Ranked variants of a minibinder against an excisionase family protein

Target, an excisionase family DNA binding domain-containing protein: MVEPYKPIYTVKEAAGVLRVNPTKVYELINTKKLPSLLLGQRKIRGSDLERFIMTYPVAEIEEGGTSQ

Starting design, a 93-residue minibinder: HRLLYRLINRLLIRFKQRLYARSDRIVDRIRAKGSDPEAKRLIERFYGHQEALDDAEAPGPDAPPSVAYERSLSTTERRIDEAERAAERYIAQ

Modelled complex:
């Protein structure tokens, strides 16, 4: 467990860490890319969030770099 | 009194859990049908309803059941019903 990460995050907190809208986090959960828990609410383990960030593909998309 | 509160609060938690499961199943069905802009808009409606479920704060298990909490879940259920009808129309195309 990484000391800088919380043990448990809400979806809104995880969205903040990832700098995305909560909608994207729900998508990641629903498509099984980010594990979640139901503890009265939907929650995310800090270790799973960290692993997601560490394993997320580096920018492999180079389309659209045509103009200034 | 406390045993009754625990029973009612547990039933509301189960109700909330059923709403999550229902939403997930509908989203899966929409995604299986298509990935066009209409499908994306429909799915995002359900993610909004999941956010509303997450935002609803339940009282503690021994606390008196909350009318506000129950109404929040019922409101969200109504909205899921509406979104499901729209989803069913899309799926039927």
């Amino acid at each position: 467990m990484v000391e800088p990460y919380k043990p448990i995050y809400t979806v809104k907190e995880a969205a903040g860490v990832l700098r995305v809208n909560p909608t994207k986090v729900y998508e990641l959960i629903n498509t099984k890319k980010l594990p979640s828990l139901l503890l009265g609410q939907r929650k995310i383990r800090g270790s799973d969030l960290e692993r997601f960030i560490m394993t997320y593909p580096v920018a492999e998309i180079e389309e659209g770099g045509t103009s200034q | 009194h406390r045993l009754l509160y625990r029973l009612i609060n547990r039933l509301l938690i189960r109700f909330k859990q059923r709403l999550y499961a229902r939403s997930d199943r509908i989203v899966d069905r929409i995604r299986a049908k298509g990935s066009d802009p209409e499908a994306k808009r429909l799915i995002e409606r359900f993610y909004g309803h999941q956010e509303a479920l997450d935002d609803a704060e339940a009282p503690g298990p021994d606390a008196p059941p909350s009318v506000a909490y129950e109404r929040s879940l019922s409101t969200t259920e109504r909205r899921i019903d509406e979104a499901e009808r729209a989803a069913e129309r899309y799926i039927a195309q």

The site on the target has a helical part, including Lys12, Pro22, Thr23, Tyr26, Glu27, Asn30 and Thr31, and a loop running from Leu38 to Arg42. The binder meets both with its first two helices. Every structure here is computed, as is every verdict on whether a mutation strengthens, weakens or maintains binding; nothing is measured. Mutations are always in the binder, and each variant is built from and compared with the incumbent, the best design so far.

The first variant combines Asp24→Ser in helix 1 with Tyr47→Asn in helix 2. Asp24 forms a salt bridge with target Arg42, while Tyr47 lies against target Tyr26, Glu27 and Asn30. The variant ranks far lower, and no reliable bound arrangement emerges. Losing a charge pair and a broad aromatic surface together is a plausible cause, though their shares cannot be separated.

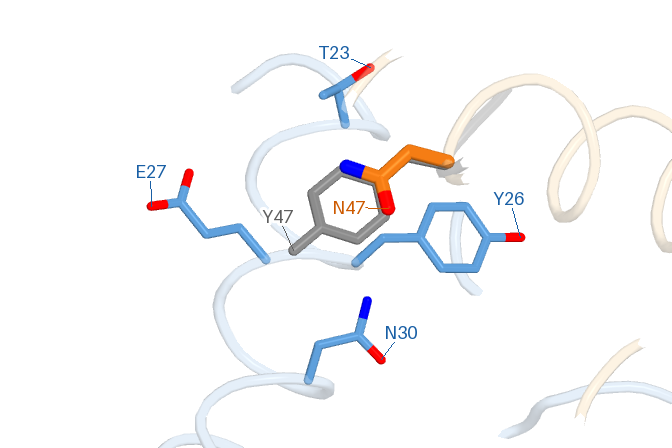
Tyr47→Asn beside target Thr23, Tyr26, Glu27 and Asn30, with the old side chain gray, the new one orange and target residues blue. Here and below, any dashes link polar atoms that lie close in one sampled model; the discussion ignores those that don't recur across predictions.

Gln50→Val and Asp54→Trp both alter helix 2. Gln50 rests on target Tyr26, and Asp54 hydrogen-bonds to that tyrosine, to the backbone of target Arg42 and, through its own backbone, to target Gln41. The modelled interaction gets much weaker. The binder's placement becomes uncertain, perhaps because tryptophan cannot reproduce the small carboxylate's link between the target's helix and loop; the valine may also contribute.

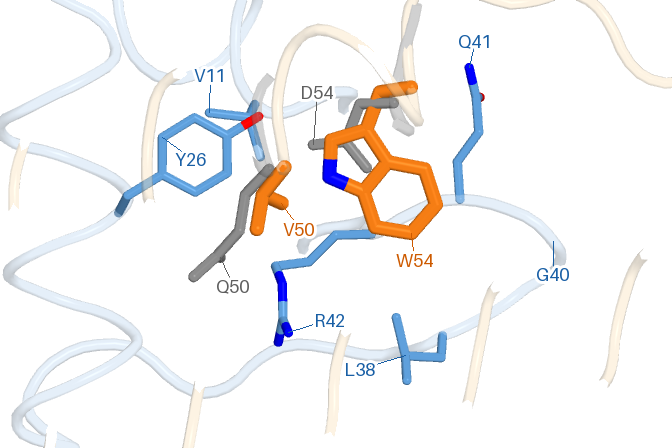
Asp54→Trp and Gln50→Val, overlaid on the earlier design's pose, near target Tyr26, Gln41 and Arg42.

Phe15→Arg comes with Gln50→Met. Phe15, in helix 1, has no lasting target contact, whereas Gln50 touches target Tyr26. The pair is predicted to be harmful. With no dependable model of the complex, the cause could lie in the lost amide at position 50, a disturbance of the binder's own packing at position 15, or both.

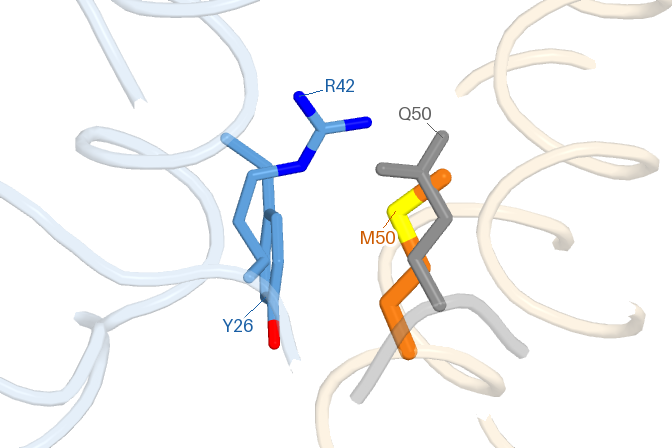
Gln50→Met with target Tyr26 and Arg42.

In helix 1, Lys16→Gly is paired with Ala21→Arg. Lys16 hydrogen-bonds to the backbone of target Gly40, and Ala21 makes no regular contact. This variant ranks far higher and becomes the incumbent. Gly16 has no steady partner, but Arg21 lies against target Leu38. Elsewhere, binder Tyr20 and Gln50 gain contacts with target Arg42, and binder Arg31 meets target Thr31. Arginine's long hydrocarbon stem may cover the leucine, and removing the lysine may let the loop settle differently; neither effect is isolated.

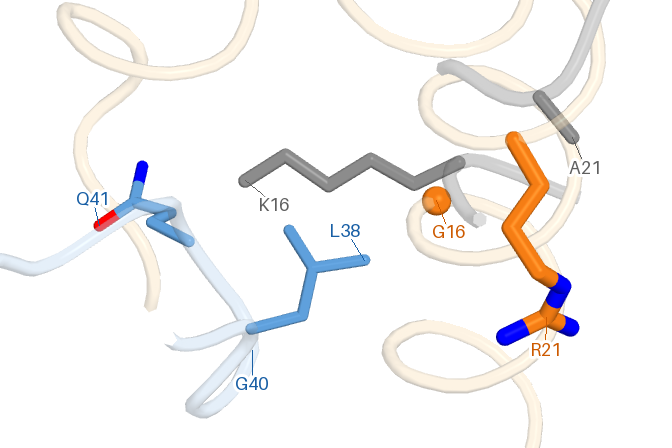
Lys16→Gly and Ala21→Arg near target Leu38, Gly40 and Gln41.

Next come Tyr47→Ala and Leu53→Tyr, in helix 2. Tyr47 covers target Tyr26, Glu27 and Asn30, and the backbone of Leu53 hydrogen-bonds to target Gln41. The result ranks far below the incumbent. Ala47 only grazes target Tyr26 and Asn30, Tyr53 bonds to the backbone of target Gly40, and binder Gln50 trades its hydrogen bond from target Arg42 to Asn30. The new bonds apparently cannot offset lost packing at 47, added bulk at 53, or both.

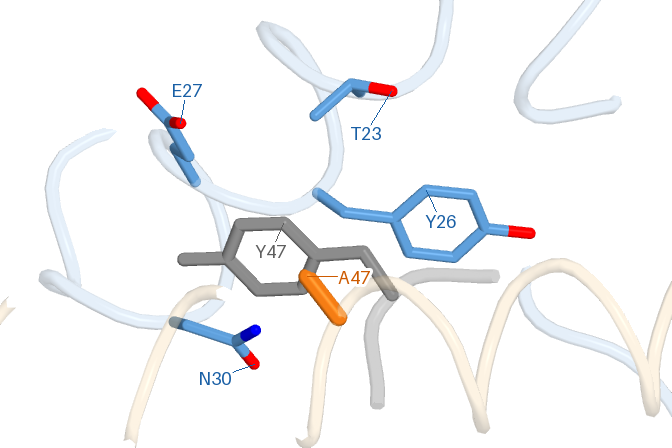
Tyr47→Ala facing target Thr23, Tyr26, Glu27 and Asn30.

Glu84→Asp shortens a helix 3 residue that has no regular contact with the target. The change is predicted to be harmless, with an essentially level ranking, and the incumbent stays. Asp84 is equally uninvolved, as might be expected of a charge-preserving swap away from the interface.

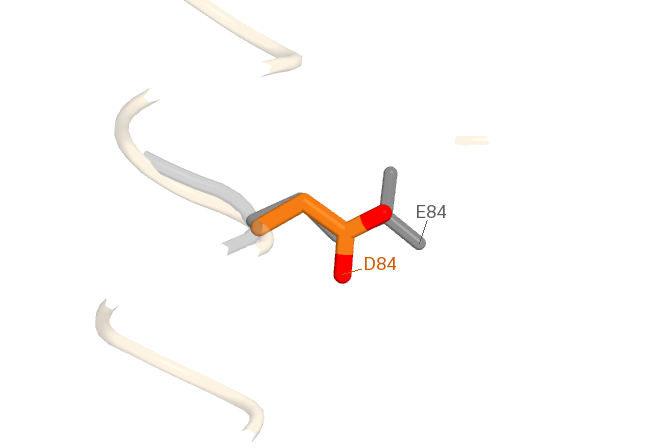
Glu84→Asp, with no target residue near enough to draw.

Leu53→Ile replaces the residue whose backbone bonds to target Gln41 with its isomer. The modelled interaction becomes far weaker. Ile53 only brushes target Gly40 and Gln41, and binder Gln50 loses its hydrogen bond to target Arg42. Side-chain shape seems to matter here: branching next to the backbone, like the earlier bulky tyrosine, may change how this end of helix 2 meets the loop.

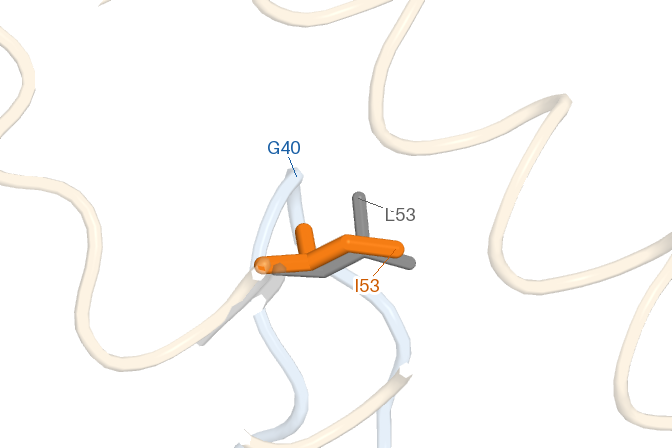
Leu53→Ile next to target Gly40.

Asp55→Ile changes the helix 2 residue that forms a salt bridge with target Lys12. This variant ranks lower. Ile55 makes only a glancing contact with target Gln41, and the likely cost is that a hydrocarbon offers the lysine no countercharge.

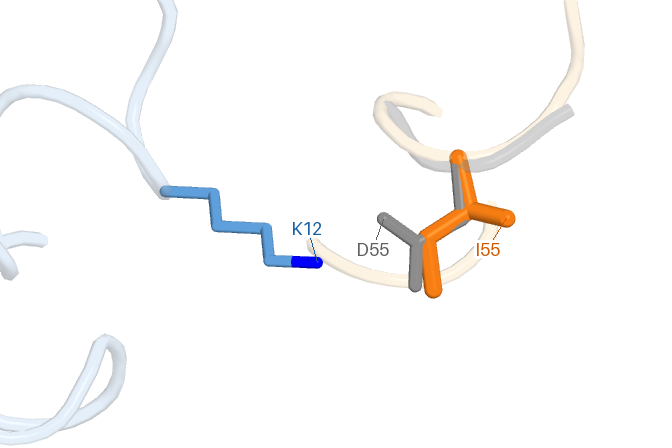
Asp55→Ile with target Lys12.

Asp24→Ser now appears alone, replacing the salt-bridge partner of target Arg42. It is predicted to be harmful. Ser24 hydrogen-bonds to target Asn30 instead, as does binder Gln50, while binder Tyr20, Val27 and Arg31 lose their packing against target Gln41, Asn30 and Thr31, respectively. The charge pair probably holds helix 1 in register in a way that a short neutral side chain cannot.

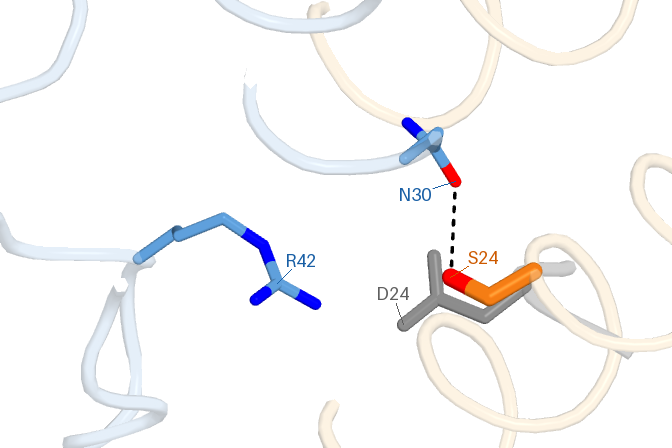
Asp24→Ser with target Asn30 and Arg42.

Tyr20→Trp in helix 1 accompanies Glu51→Gln in helix 2. Tyr20 touches target Leu38, Gln41 and Arg42, and Glu51 touches target Lys12 and Tyr26. The ranking falls far lower. Trp20 now lies against target Tyr26 and Arg42, Gln51 against target Pro22 and Tyr26, and binder Asp24 exchanges its salt bridge for a hydrogen bond to target Asn30. The larger ring may displace helix 1, although the lost charge at 51 could also matter.

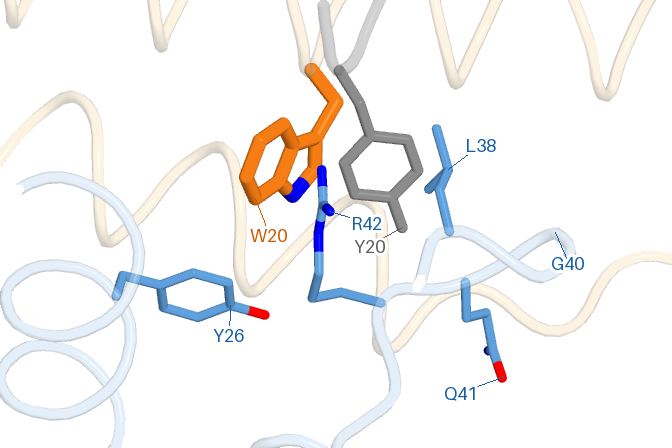
Tyr20→Trp among target Tyr26, Leu38, Gly40, Gln41 and Arg42.

Tyr69→Gln alters a helix 3 position without a persistent target contact. The modelled interaction gets weaker. Gln69 has no steady partner either, and binder Tyr20 loses its contact with target Arg42. The contacts do not really explain this result; an indirect effect through the binder's fold is possible.

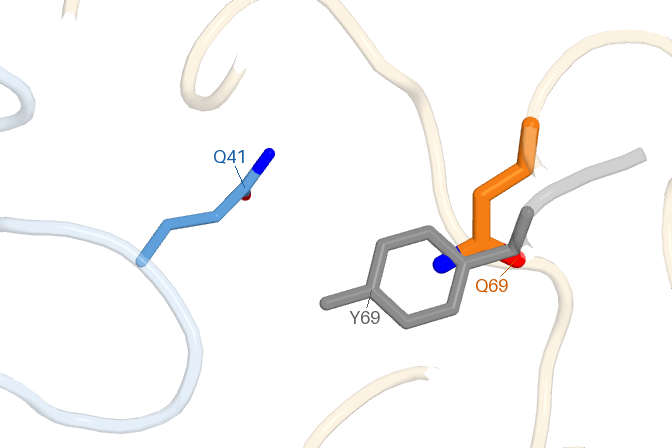
Tyr69→Gln with target Gln41.

Arg31→Asn is combined with Gln50→Gly. Arg31, in helix 1, leans on target Thr31, while Gln50 touches target Tyr26 and hydrogen-bonds to Arg42. The variant ranks much lower, and its position on the target cannot be assigned with confidence. Glycine removes a central side chain and tends to loosen helices, which may explain the drop, but shortening residue 31 could share the blame.

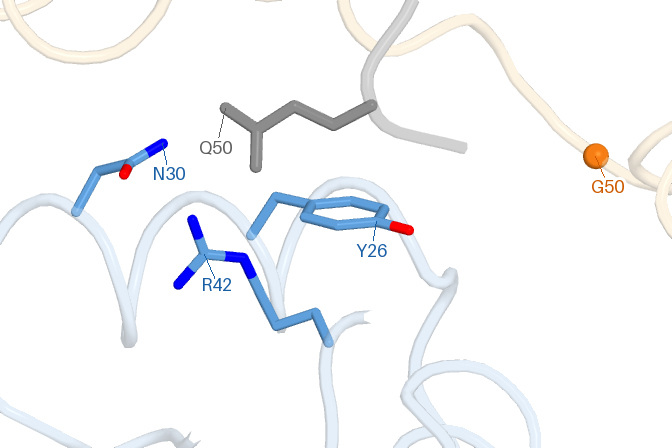
Gln50→Gly, overlaid on the earlier design's pose, with target Tyr26, Asn30 and Arg42.

Tyr47→Ile and Leu53→Thr replace the ring lying over target Tyr26, Glu27 and Asn30 and the residue whose backbone bonds to target Gln41. Together they are predicted to be very harmful. No trustworthy complex is available to inspect. Both new side chains branch close to the backbone and may fit poorly, in line with the earlier losses at these positions.

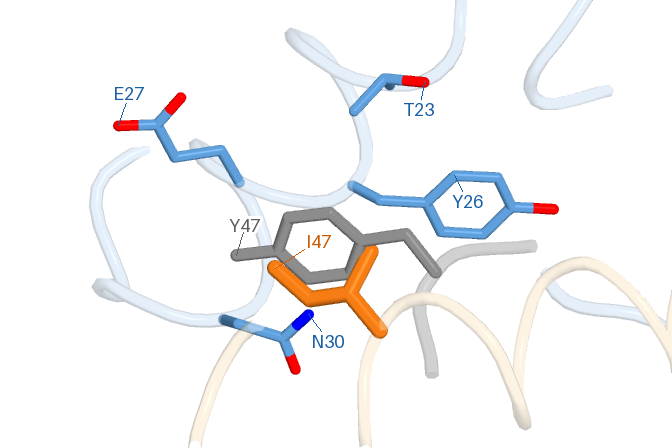
Tyr47→Ile beside target Thr23, Tyr26, Glu27 and Asn30.

Tyr20→Thr replaces the ring that touches target Leu38, Gln41 and Arg42. The modelled interaction gets stronger, and this variant is the new incumbent. Thr20 keeps only the Leu38 contact, while binder Gln17 gains packing against target Gly40 and binder Asp54 against target Arg42. The hydrogen bonds from binder Gln50 and Leu53 to the target loop disappear, so neither seems indispensable. A smaller residue at 20 may let its neighbours approach the loop, which also fits the poor showing of the tryptophan variant.

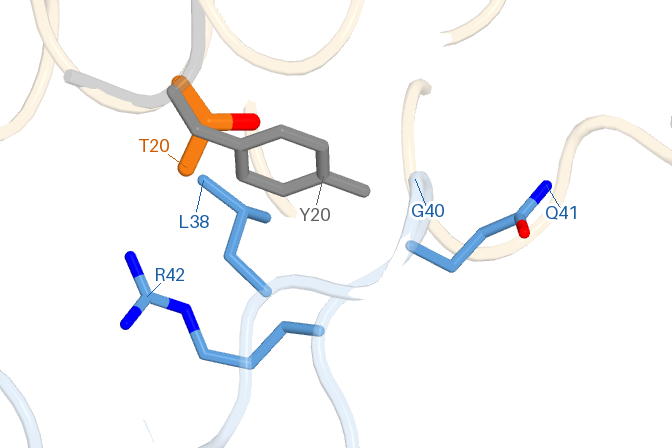
Tyr20→Thr near target Leu38, Gly40, Gln41 and Arg42.

Tyr47→Phe comes with Ala58→Ile. In this incumbent Tyr47 touches target Thr23, Tyr26, Glu27 and Asn30, and Ala58, in a binder loop, just reaches target Gln41. The variant ranks about level and is not carried forward. Phe47 retains all but the Thr23 contact, Ile58 rests against target Gln41, and binder Leu53 regains its backbone bond there. The ring at 47 thus appears more important than the hydroxyl, unless the two mutations offset each other.

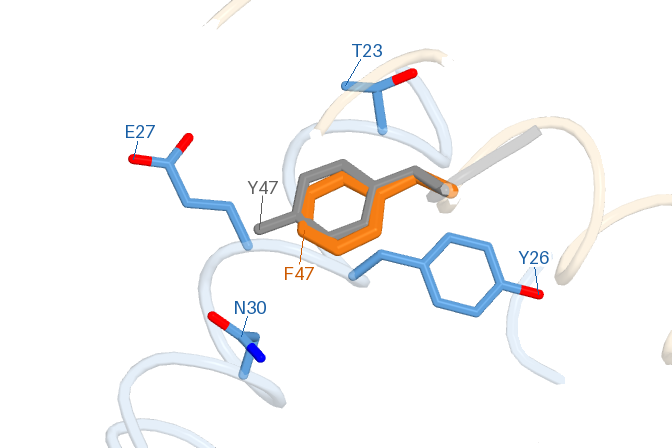
Tyr47→Phe with target Thr23, Tyr26, Glu27 and Asn30.

Gln17→Glu and Asp28→Leu both lie in helix 1. Gln17 sits against target Leu38 and Gly40, and Asp28 skims target Asn30. The pair is predicted to be helpful and is kept. Glu17 preserves the packing and adds a hydrogen bond to the backbone of target Gly40, while Leu28 has no lasting contact. Binder Leu53 recovers its backbone bond to target Gln41, but binder Glu44 leaves target Thr23, and the salt bridge from binder Asp55 to target Lys12 is lost. A carboxylate is a good acceptor for an exposed backbone amide, which may explain the gain, though leucine could also help by stabilizing the helix.

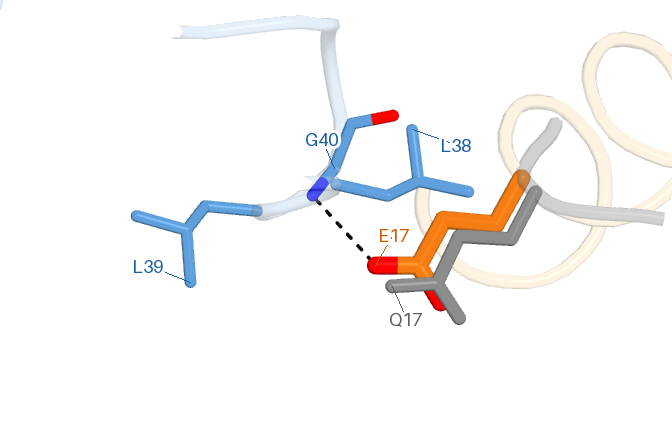
Gln17→Glu beside target Leu38, Leu39 and Gly40.

The best design overall carries Lys16→Gly, Gln17→Glu, Tyr20→Thr, Ala21→Arg and Asp28→Leu. It ranks far higher than the start, and its interface is predicted with confidence.

Final sequence: HRLLYRLINRLLIRFGERLTRRSDRIVLRIRAKGSDPEAKRLIERFYGHQEALDDAEAPGPDAPPSVAYERSLSTTERRIDEAERAAERYIAQ

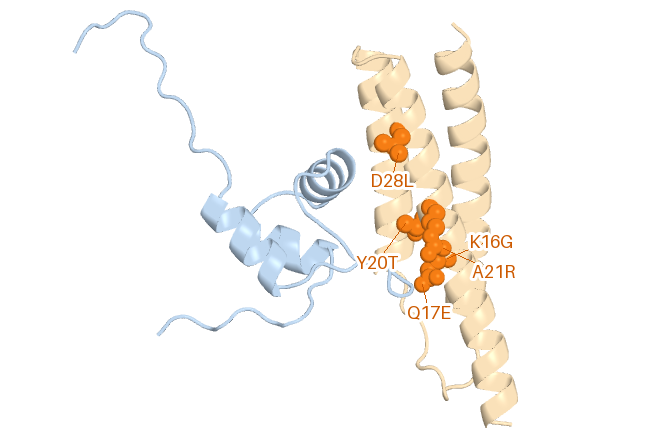
The whole final complex, with the target pale blue, the binder pale orange and side chains that differ from the start as orange spheres.

The predictions favor a binder that holds both the target's loop and the helix around its Tyr26. On binder helix 1, they favor compact Thr20 and long Arg21 against target Leu38, Glu17 accepting a hydrogen bond from the backbone of target Gly40, and Asp24 paired with target Arg42. Single mutations support the choices at 20 and 24, whereas those at 17 and 21 rest on paired changes.

On helix 2, they favor leucine at 53 and, judging from paired changes, an aromatic ring at 47, glutamine at 50 against target Tyr26, and aspartate at 54 linking that tyrosine to the loop. Glu51 adds packing against target Pro22 and Tyr26, and aspartate is preferred to isoleucine at 55, although its salt bridge is absent from the final model. The rankings argue against bulky rings at 20 or 54, a neutral serine at 24, loss of the ring at 47 and branching near the backbone at 53. They also caution against assuming that a residue without target contacts, such as binder Tyr69, is free to change.